Shaping an antibody interface on a SpoU-type methyltransferase

The antibody covers a patch of the target made mostly of loops, with parts of helices and strands among them. The patch combines charged side chains with aromatic and aliphatic ones, offering both polar partners and surfaces to pack against. The target is a bacterial tRNA/rRNA methyltransferase SpoU type domain-containing protein, and the binder is an antibody Fv. All structures and binding outcomes here are computed predictions, not measurements.

Target sequence: MRVKKITELNRLSVEEFKSEPKTPLIIVLDNVRSLNNIGSVFRTSDAFLVEAVYLCGITATPPNVEIHKTALGAENSVAWAYYSDTDQAVEELKKNGYTLCAVEQAQNSIMLDELQLDSTKKYAVILGNEVKGVQQDVVSRCDCCVEIPQYGTKHSLNVSVAAGMVIWEFSKQLK

Starting antibody: VH: QVQLVQSGAELKKPGSSVKVSCKASGYDFNYYFMNWVKQAPGQGLEWIGRILPYADSAHYNQDFKDKATLTVDKSTNTAYMELSSLRSEDTAVYYCAREYDESLLDWGQGTLVTVSS VL: DIQMTQSPSTLSASVGDRVTITCKASENINNYLSWYQQKPGKAPKLLIYGASNLQTGVPSRFSGSGSGTDFTLTISSLQPDDFATYYCGQIAVDPITFGQGTKVEVK

This is the structural model for those sequences.
């Protein structure tokens, strides 16, 4: 096995990315505090052709140097919008026919490894604050709650890591 | 160099209102939260709220939602805080502060608002 | 709301002393804690962000440690310029909240 050279990867330009058909998936950041986490979500969203990233409440927006440090320019390719309250993003997504999934450890959640998506639908996935998670009111308005099964000593995953796992699984099923 | 320059001291009567300005320079005003902080005489710091100029979107400490109104003028890179129905307990120094790197990095010099009969 | 409790409220110290100020959050705030210095008639000045990161231009005798709920500001060798009031503040969740302050004064 040989590691590919950077010149062999054939990545899209920003302009090509903007015209490329997208995965019918929107990522909603519900009051995400860390600029590094925001930038990491942009980078993952670029990698999997996510339709857009919605930045809600306290969540900072591009342009921002600290977001750029982990996004590495993905914040210039992936579409994004700002909403002052996550409820506004939820209302718009419902109006536009998106199926909403909160990523949380909640009663009656669906485990990510058992999740079956409908490839004819479009989805929005909501990730929450590093300390408080997704607001309970937002969780209650979602169509489902997706939980990542965990067996270790920590209560939760870093939000950008959880985002990566969920984006991977959704992009795989919505191909 | 980031600078936040606030308007001068105000002497007000109970029941009136006051509008404090904070003129920003040295960074892109639209894309950073501008925060407002109260410090009553001899007291600590109390967060009032923040505004994102890009979206003209303000968020308030519940304790101040009926007291303070945050606005911006993007054409002059100026943030404003208006305090209504002034009472003696509103006597304080009020600071604007730019949010950067998950902290309040750049602070204005403060504006003393005194409310007395 | 997340309460921030500083200890002590007042501290008398001499130049050269090692000074330690603690800050306790009522709930976990990870490392979303900052330390501010304020001198009379002046605005607060950021010293430490992210619990332990020294802000540019702040002398290396200042350090921060801790995570979760328990945080410490340390001044390794107190200098004349360090007599001031110190505040911790959290920005993990709204509302942003501050400790009540610690006044470091001449012994």
């Amino acid at each position: 096995m040989r590691v590919k050279k950077i010149t062999e990867l054939n990545r899209l330009s920003v302009e090509e990315f903007k015209s490329e058909p997208k995965t019918p998936l929107i990522i909603v950041l519900d009051n995400v505090r860390s600029l590094n986490n925001i930038g990491s979500v942009f980078r993952t969203s670029d990698a999997f052709l996510v339709e857009a990233v919605y930045l809600c409440g306290i969540t900072a927006t591009p342009p921002n140097v600290e977001i750029h440090k982990t996004a590495l320019g993905a914040e210039n390719s992936v579409a994004w919008a700002y909403y002052s309250d996550t409820d506004q993003a939820v209302e718009e997504l419902k109006k536009n026919g998106y199926t909403l999934c909160a990523v949380e450890q909640a009663q009656n959640s669906i485990m990510l490894d058992e999740l079956q998506l409908d490839s004819t639908k479009k989805y929005a996935v909501i990730l929450g604050n590093e300390v408080k998670g997704v607001q309970q009111d937002v969780v209650s308005r979602c169509d489902c709650c997706v939980e990542i099964p965990q067996y270790g000593t920590k209560h939760s995953l870093n939000v950008s890591v959880a985002a990566g796992m969920v984006i991977w699984e959704f992009s795989k099923q919505l191909k | 160099q980031v600078q936040l320059v606030q308007s001068g001291a105000e002497l007000k009567k109970p029941g009136s209102s006051v509008k404090v300005s904070c003129k920003a320079s040295g960074y892109d005003f639209n894309y950073y939260f501008m925060n407002w902080v109260k410090q009553a005489p001899g007291q600590g710091l109390e967060w009032i709220g923040r505004i994102l100029p890009y979206a003209d979107s303000a968020h308030y400490n519940q304790d101040f939602k009926d007291k303070a109104t945050l606005t911006v003028d993007k054409s002059t890179n100026t943030a404003y805080m208006e305090l209504s129905s002034l009472r003696s307990e509103d006597t304080a120094v009020y600071y604007c502060a730019r949010e950067y790197d998950e902290s309040l990095l750049d602070w204005g010099q403060g504006t003393l608002v005194t409310v007395s009969s | 709301d997340i309460q921030m409790t500083q200890s002590p409220s007042t501290l008398s110290a001499s130049v050269g002393d090692r000074v330690t100020i603690t800050c306790k959050a009522s709930e976990n705030i990870n490392n979303y804690l900052s330390w501010y210095q304020q001198k009379p008639g002046k605005a607060p000045k950021l010293l430490i962000y992210g619990a332990s990161n020294l802000q540019t231009g702040v002398p290396s005798r200042f350090s921060g440690s801790g995570s979760g709920t328990d945080f410490t500001l340390t001044i390794s060798s107190l200098q004349p310029d360090d007599f001031a009031t110190y505040y911790c503040g959290q920005i993990a969740v709204d509302p942003i909240t501050f400790g009540q302050g610690t006044k470091v004064e001449v012994k």

Residues are numbered sequentially along each chain, not by an antibody numbering scheme. Each step is compared with the parent sequence, meaning the best design up to that point.

1. Light-chain D94E is expected to reduce affinity sharply. Light-chain Asp94, in CDR-L3, only grazes target Arg33 and Ile58. Glutamate keeps the charge and adds one methylene, yet the antibody can no longer be placed reliably on the target. There may be little room here, although such faint contacts do not explain so large a loss. Aspartate stays.

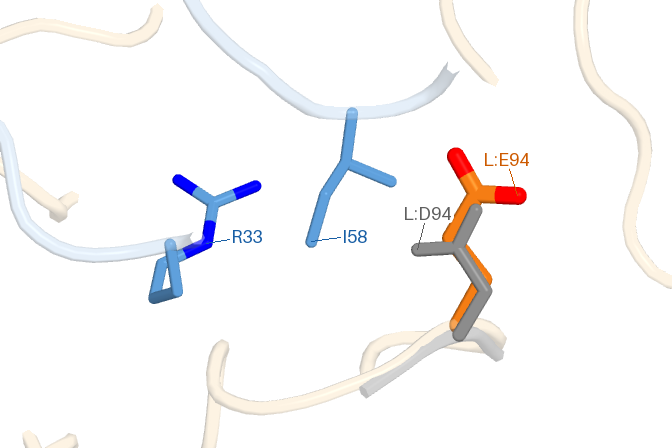
Light-chain D94E near target Arg33 and Ile58, with the old side chain in gray, the new one in orange and target residues in blue. Each close-up shows one of several predicted models, with close polar atoms joined by dashes; the text follows the consensus of the predictions, so the two can differ.

2. Light-chain N30L leaves predicted affinity about the same. The CDR-L1 asparagine brushes target Glu130 and Val131, whereas leucine packs against both. Elsewhere, heavy-chain Tyr100 gains a hydrogen bond to target Glu66, and heavy-chain Glu102 meets target Arg33. The added contacts bring no clear benefit, and the mutation is not kept.

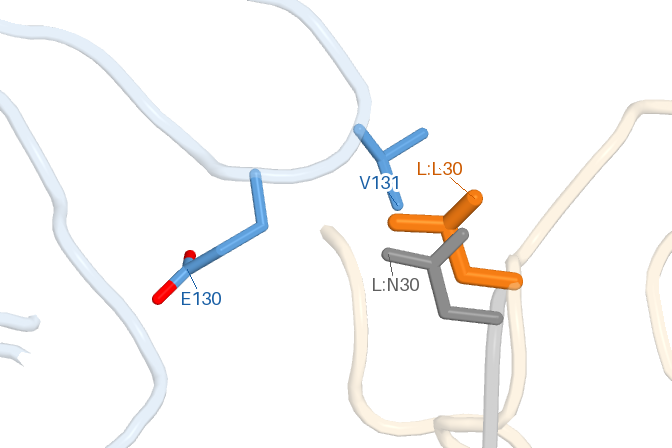
Light-chain N30L beside target Glu130 and Val131.

3. With heavy-chain Y31E, predicted affinity is much lower. Heavy-chain Tyr31, in CDR-H1, rests on target Pro63, a common pairing of aromatic and proline rings. With glutamate, no dependable bound arrangement emerges, plausibly because a flexible, charged side chain cannot replace that flat surface. Tyrosine is retained.

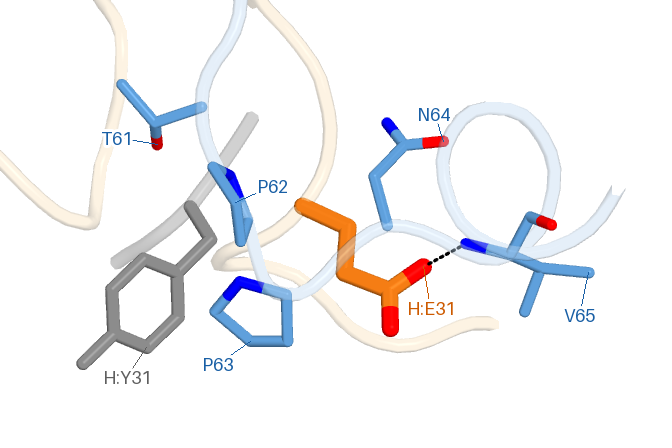
Heavy-chain Y31E and the target stretch from Thr61 to Val65.

4. Heavy-chain Y32W is expected to enhance affinity. This CDR-H1 tyrosine hardly reaches target Asn64, while the larger tryptophan packs against both Asn64 and Leu35, probably filling the space better. Heavy-chain Tyr100 replaces heavy-chain Asp101 against target Glu66 and hydrogen-bonds to it, which may ease repulsion between the two acids. Heavy-chain Ser57 also gains packing on target Tyr82, though heavy-chain Glu102 loses its bond to the target Leu35 backbone. This design becomes the parent sequence.

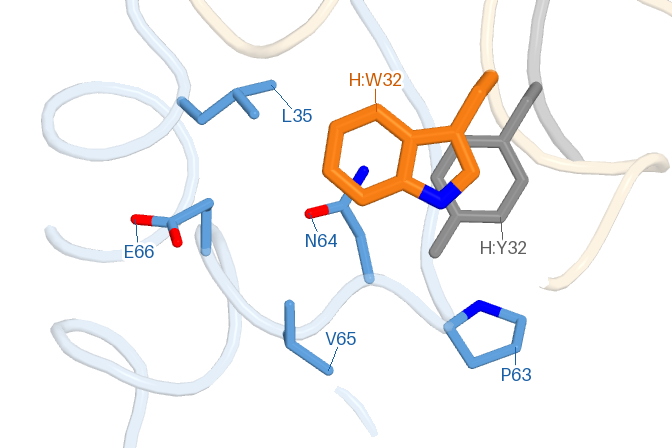
Heavy-chain Y32W among target Leu35, Pro63, Asn64, Val65 and Glu66.

5. The heavy-chain L52Y/Y54G variant is expected to be a far weaker binder. In CDR-H2, Leu52 lies against target Tyr82 and Tyr54 against target Trp80. The new Tyr52 instead packs and hydrogen-bonds with target Thr61, while Gly54 makes no lasting contact. Heavy-chain Glu102 recovers its bond to target Leu35, but heavy-chain Tyr100 loses packing on target Glu66. The missing ring at position 54 is a plausible cause, though the paired mutations cannot be separated. Both are discarded.

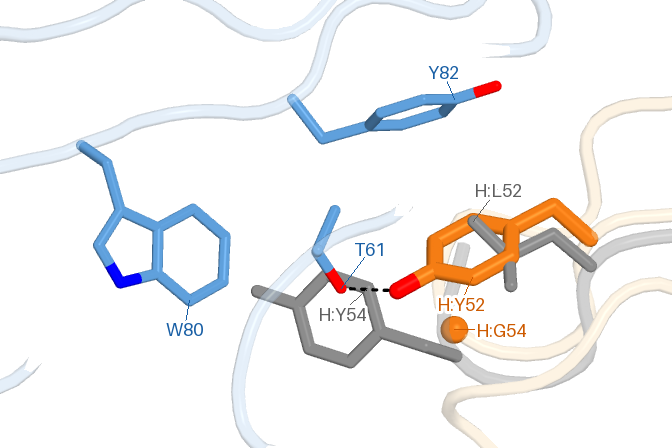
Heavy-chain L52Y/Y54G with target Thr61, Trp80 and Tyr82.

6. For light-chain Y32F, the predicted effect is strongly negative. The CDR-L1 tyrosine packs against target Arg33, Glu130 and Val131, and phenylalanine keeps these contacts while adding Ser34. However, heavy-chain Ser57 loses its packing on target Tyr82, as does light-chain Ala92 on target Val131. The hydroxyl may suit these charged surroundings, but the local contacts do not show why it matters so much. Tyrosine stays.

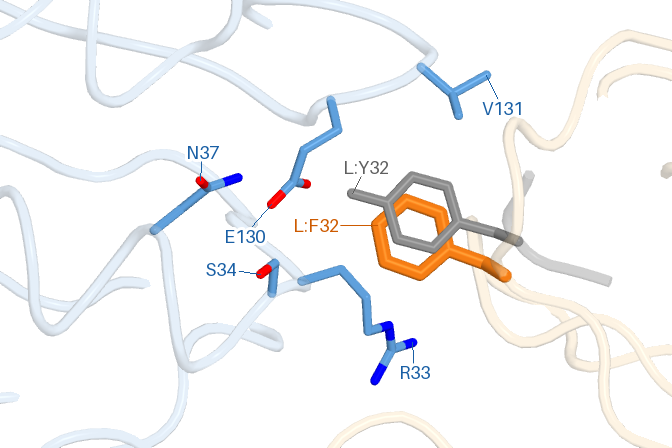
Light-chain Y32F near target Arg33, Ser34, Glu130 and Val131.

7. Heavy-chain Y54V makes the modelled interface deteriorate severely. The tyrosine's packing on target Trp80 disappears, and valine only skims target Thr61. A short, branched side chain apparently cannot stand in for the ring, which also fits the glycine result in step 5. The parent sequence is unchanged.

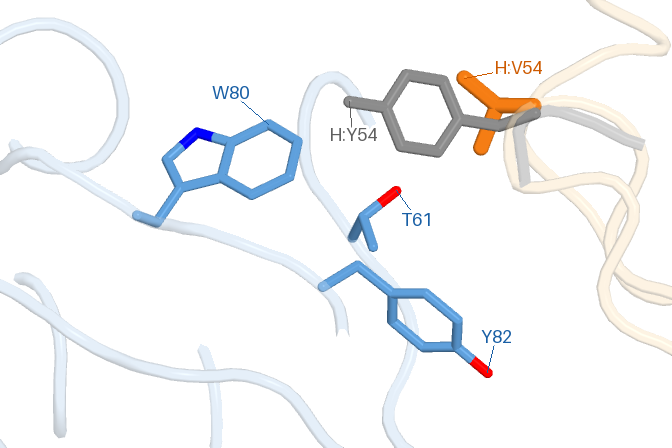
Heavy-chain Y54V beside target Thr61, Trp80 and Tyr82.

8. Combining heavy-chain L52W with light-chain Y32R gives far lower predicted affinity. The original leucine contacts target Tyr82, and the tyrosine contacts target Arg33, Glu130 and Val131. The mutant has no trustworthy placement to compare. Tryptophan could be too bulky, or the new arginine could repel target Arg33, but neither idea is tested alone. Neither mutation is kept.

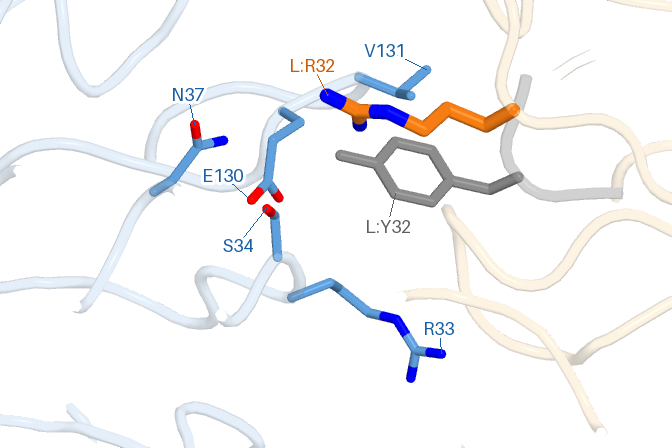
Light-chain Y32R near target Arg33, Ser34, Glu130 and Val131.

9. With heavy-chain S57A, the modelled interface improves. The CDR-H2 serine hydrogen-bonds to target Tyr82 and packs against Tyr82 and Ser84. Alanine gives up the bond and preserves the packing. A hydroxyl must shed water to enter an interface, and this one's bond may not have repaid that cost. S57A joins heavy-chain Y32W in the parent sequence.

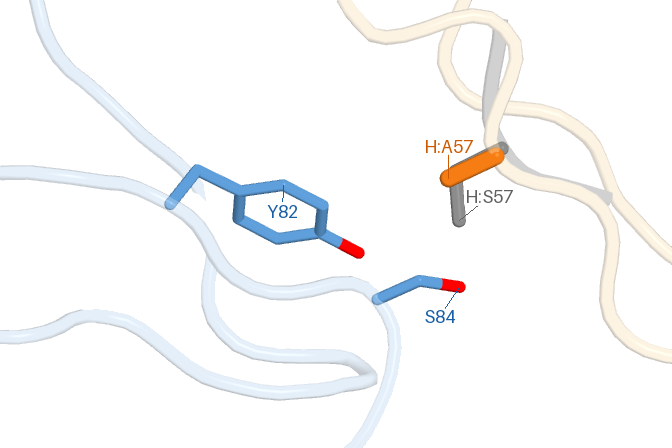
Heavy-chain S57A with target Tyr82 and Ser84.

10. Light-chain N30L/Y32F is expected to reduce affinity. Light-chain Asn30 now hydrogen-bonds to the backbone of target Glu130, and leucine replaces that bond with packing. Phenylalanine keeps the tyrosine's contacts with target Arg33, Glu130 and Val131. Farther away, target Leu35 loses packing from heavy-chain Trp32 and a hydrogen bond from heavy-chain Asp101. Steps 2 and 6 point to Y32F as the likelier cause. The pair is dropped.

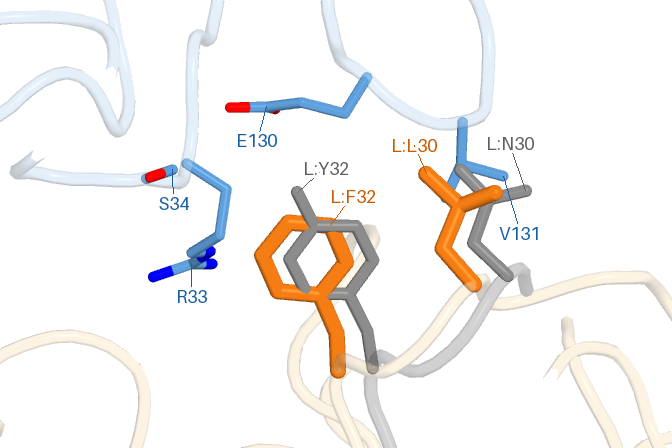
Light-chain N30L/Y32F with target Arg33, Ser34, Glu130 and Val131.

11. Light-chain N30L alone, on the current parent sequence, has an essentially neutral predicted effect. Leucine again trades the hydrogen bond to target Glu130 for packing and stays against target Val131. The exchange appears even, strengthening the inference that Y32F drives the loss in step 10. Asparagine remains.

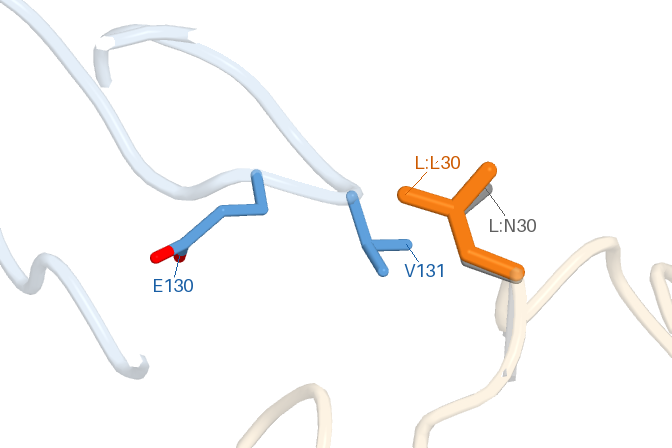
Light-chain N30L next to target Glu130 and Val131.

12. Heavy-chain D101L is expected to give a weaker binder. The CDR-H3 aspartate packs on target Leu35 and hydrogen-bonds to its backbone, a bond that a leucine side chain cannot make. Leucine lies against target Glu66 instead, and heavy-chain Tyr100 loses its hold on that residue. Heavy-chain Trp32 also parts from target Leu35. Heavy-chain Glu102 picks up a bond to the Leu35 backbone, but this seems too little compensation. Aspartate is retained.

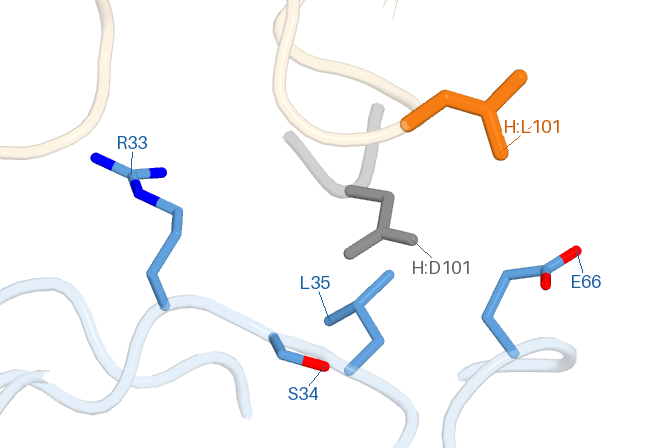
Heavy-chain D101L among target Arg33, Ser34, Leu35 and Glu66.

13. When heavy-chain L52F is paired with light-chain A92V, predicted affinity is higher. Phenylalanine keeps leucine's contact with target Tyr82 and extends to Thr61. In CDR-L3, valine preserves alanine's packing on target Val131 and its backbone hydrogen bond to Asn129, while also reaching Arg33. Heavy-chain Phe33 gains contact with target Ala60, and the backbone of heavy-chain Asp101 bonds to target Arg33. In exchange, heavy-chain Glu102 loses a bond to target Ser34, and light-chain Asn30 leaves target Val131. Modestly larger nonpolar side chains seem to fit better, though neither mutation can be credited alone. Both enter the parent sequence.

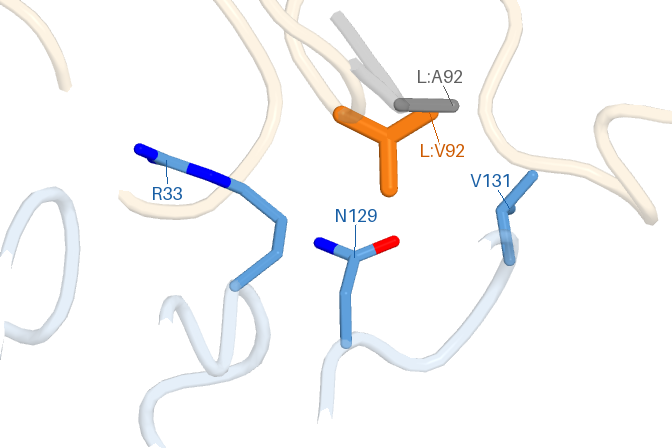
Light-chain A92V with target Arg33, Asn129 and Val131.

14. Heavy-chain H59Y together with light-chain I91Y has a strongly negative predicted effect. Heavy-chain His59 touches target Gly57 and hydrogen-bonds to both the backbone and side chain of target Ser84. Tyrosine swaps the side-chain bond for one to target Tyr82. At light-chain position 91, packing on target Arg33 gives way to a bond from the antibody backbone. Contacts with target Leu35 and Glu130 are also lost elsewhere, suggesting that one or both rings shift the fit. Neither is adopted.

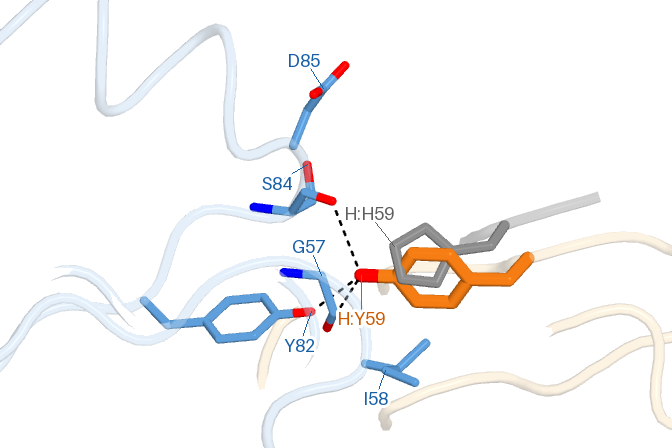
Heavy-chain H59Y near target Gly57, Ile58, Tyr82 and Ser84.

15. Heavy-chain R50Y is expected to reduce affinity greatly. The CDR-H2 arginine sits close to the like charge of target Arg33, and tyrosine removes that pairing while packing on target Ile58. Heavy-chain Phe33 gains target Thr59, but heavy-chain His59 loses target Gly57 and its bond to the Ser84 side chain, and light-chain Tyr32 leaves target Arg33. The arginine may help organize its neighbours despite the apparent repulsion, and it stays.

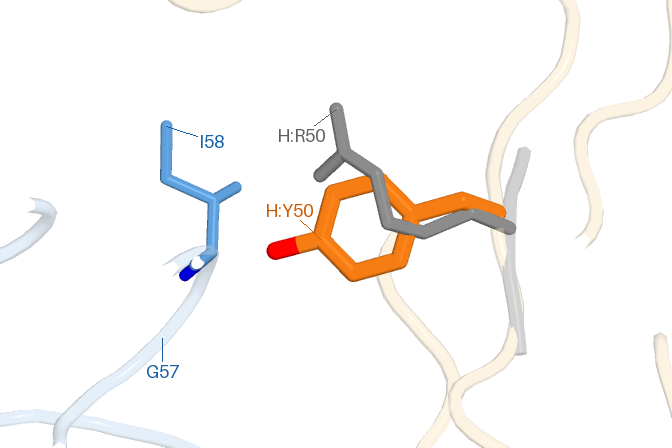
Heavy-chain R50Y beside target Gly57 and Ile58.

16. With light-chain E27Q, predicted affinity is practically unchanged. The CDR-L1 glutamate forms a salt bridge with target Lys132, and the similarly shaped glutamine forms a hydrogen bond instead. A neutral polar partner therefore seems sufficient. The mutation is not carried forward.

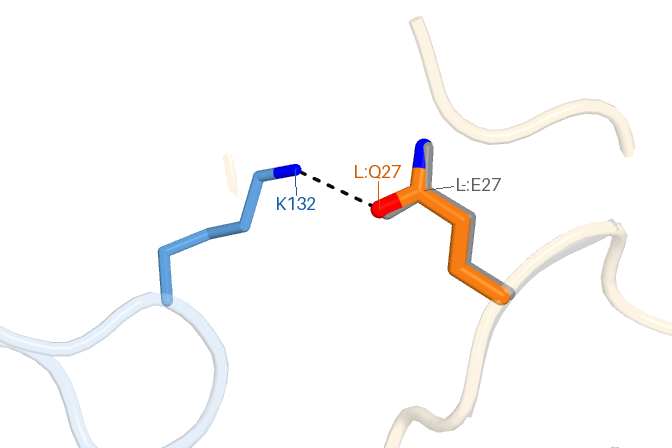
Light-chain E27Q with target Lys132.

The best design is the one from step 13, carrying heavy-chain Y32W/L52F/S57A and light-chain A92V. It is expected to be a much stronger binder than the starting antibody, and its interface is modelled with confidence.

Final antibody: VH: QVQLVQSGAELKKPGSSVKVSCKASGYDFNYWFMNWVKQAPGQGLEWIGRIFPYADAAHYNQDFKDKATLTVDKSTNTAYMELSSLRSEDTAVYYCAREYDESLLDWGQGTLVTVSS VL: DIQMTQSPSTLSASVGDRVTITCKASENINNYLSWYQQKPGKAPKLLIYGASNLQTGVPSRFSGSGSGTDFTLTISSLQPDDFATYYCGQIVVDPITFGQGTKVEVK

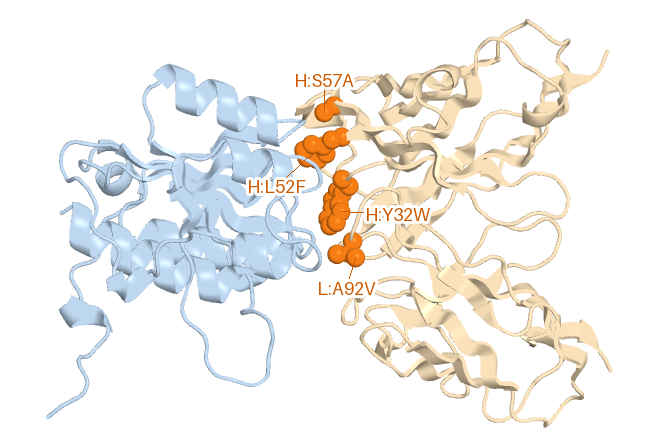
The final complex, with the target in pale blue, the antibody in pale orange and the side chains that differ from the start as orange spheres.

Against this target, the predictions favor aromatic heavy-chain side chains over the packing surfaces: Tyr31 on target Pro63, Trp32 on target Leu35 and Asn64, and Tyr54 on target Trp80. Beside target Tyr82 they prefer a small nonpolar alanine at heavy-chain position 57. Heavy-chain Phe52 and light-chain Val92 are favored as a pair.

Around target Arg33 and Leu35, the predictions favor keeping polar groups, namely the hydroxyl of light-chain Tyr32, the short acids of light-chain Asp94 and heavy-chain Asp101, and heavy-chain Arg50. Heavy-chain Glu99 forms a salt bridge with target Arg33 but is never varied. Light-chain positions 27 and 30 tolerate glutamine and leucine, respectively, without predicted gain. The changes to avoid are removing the rings at heavy-chain positions 31 and 54, placing tyrosines at heavy-chain 59 and light-chain 91 together, and replacing a charged residue merely because a like charge lies nearby.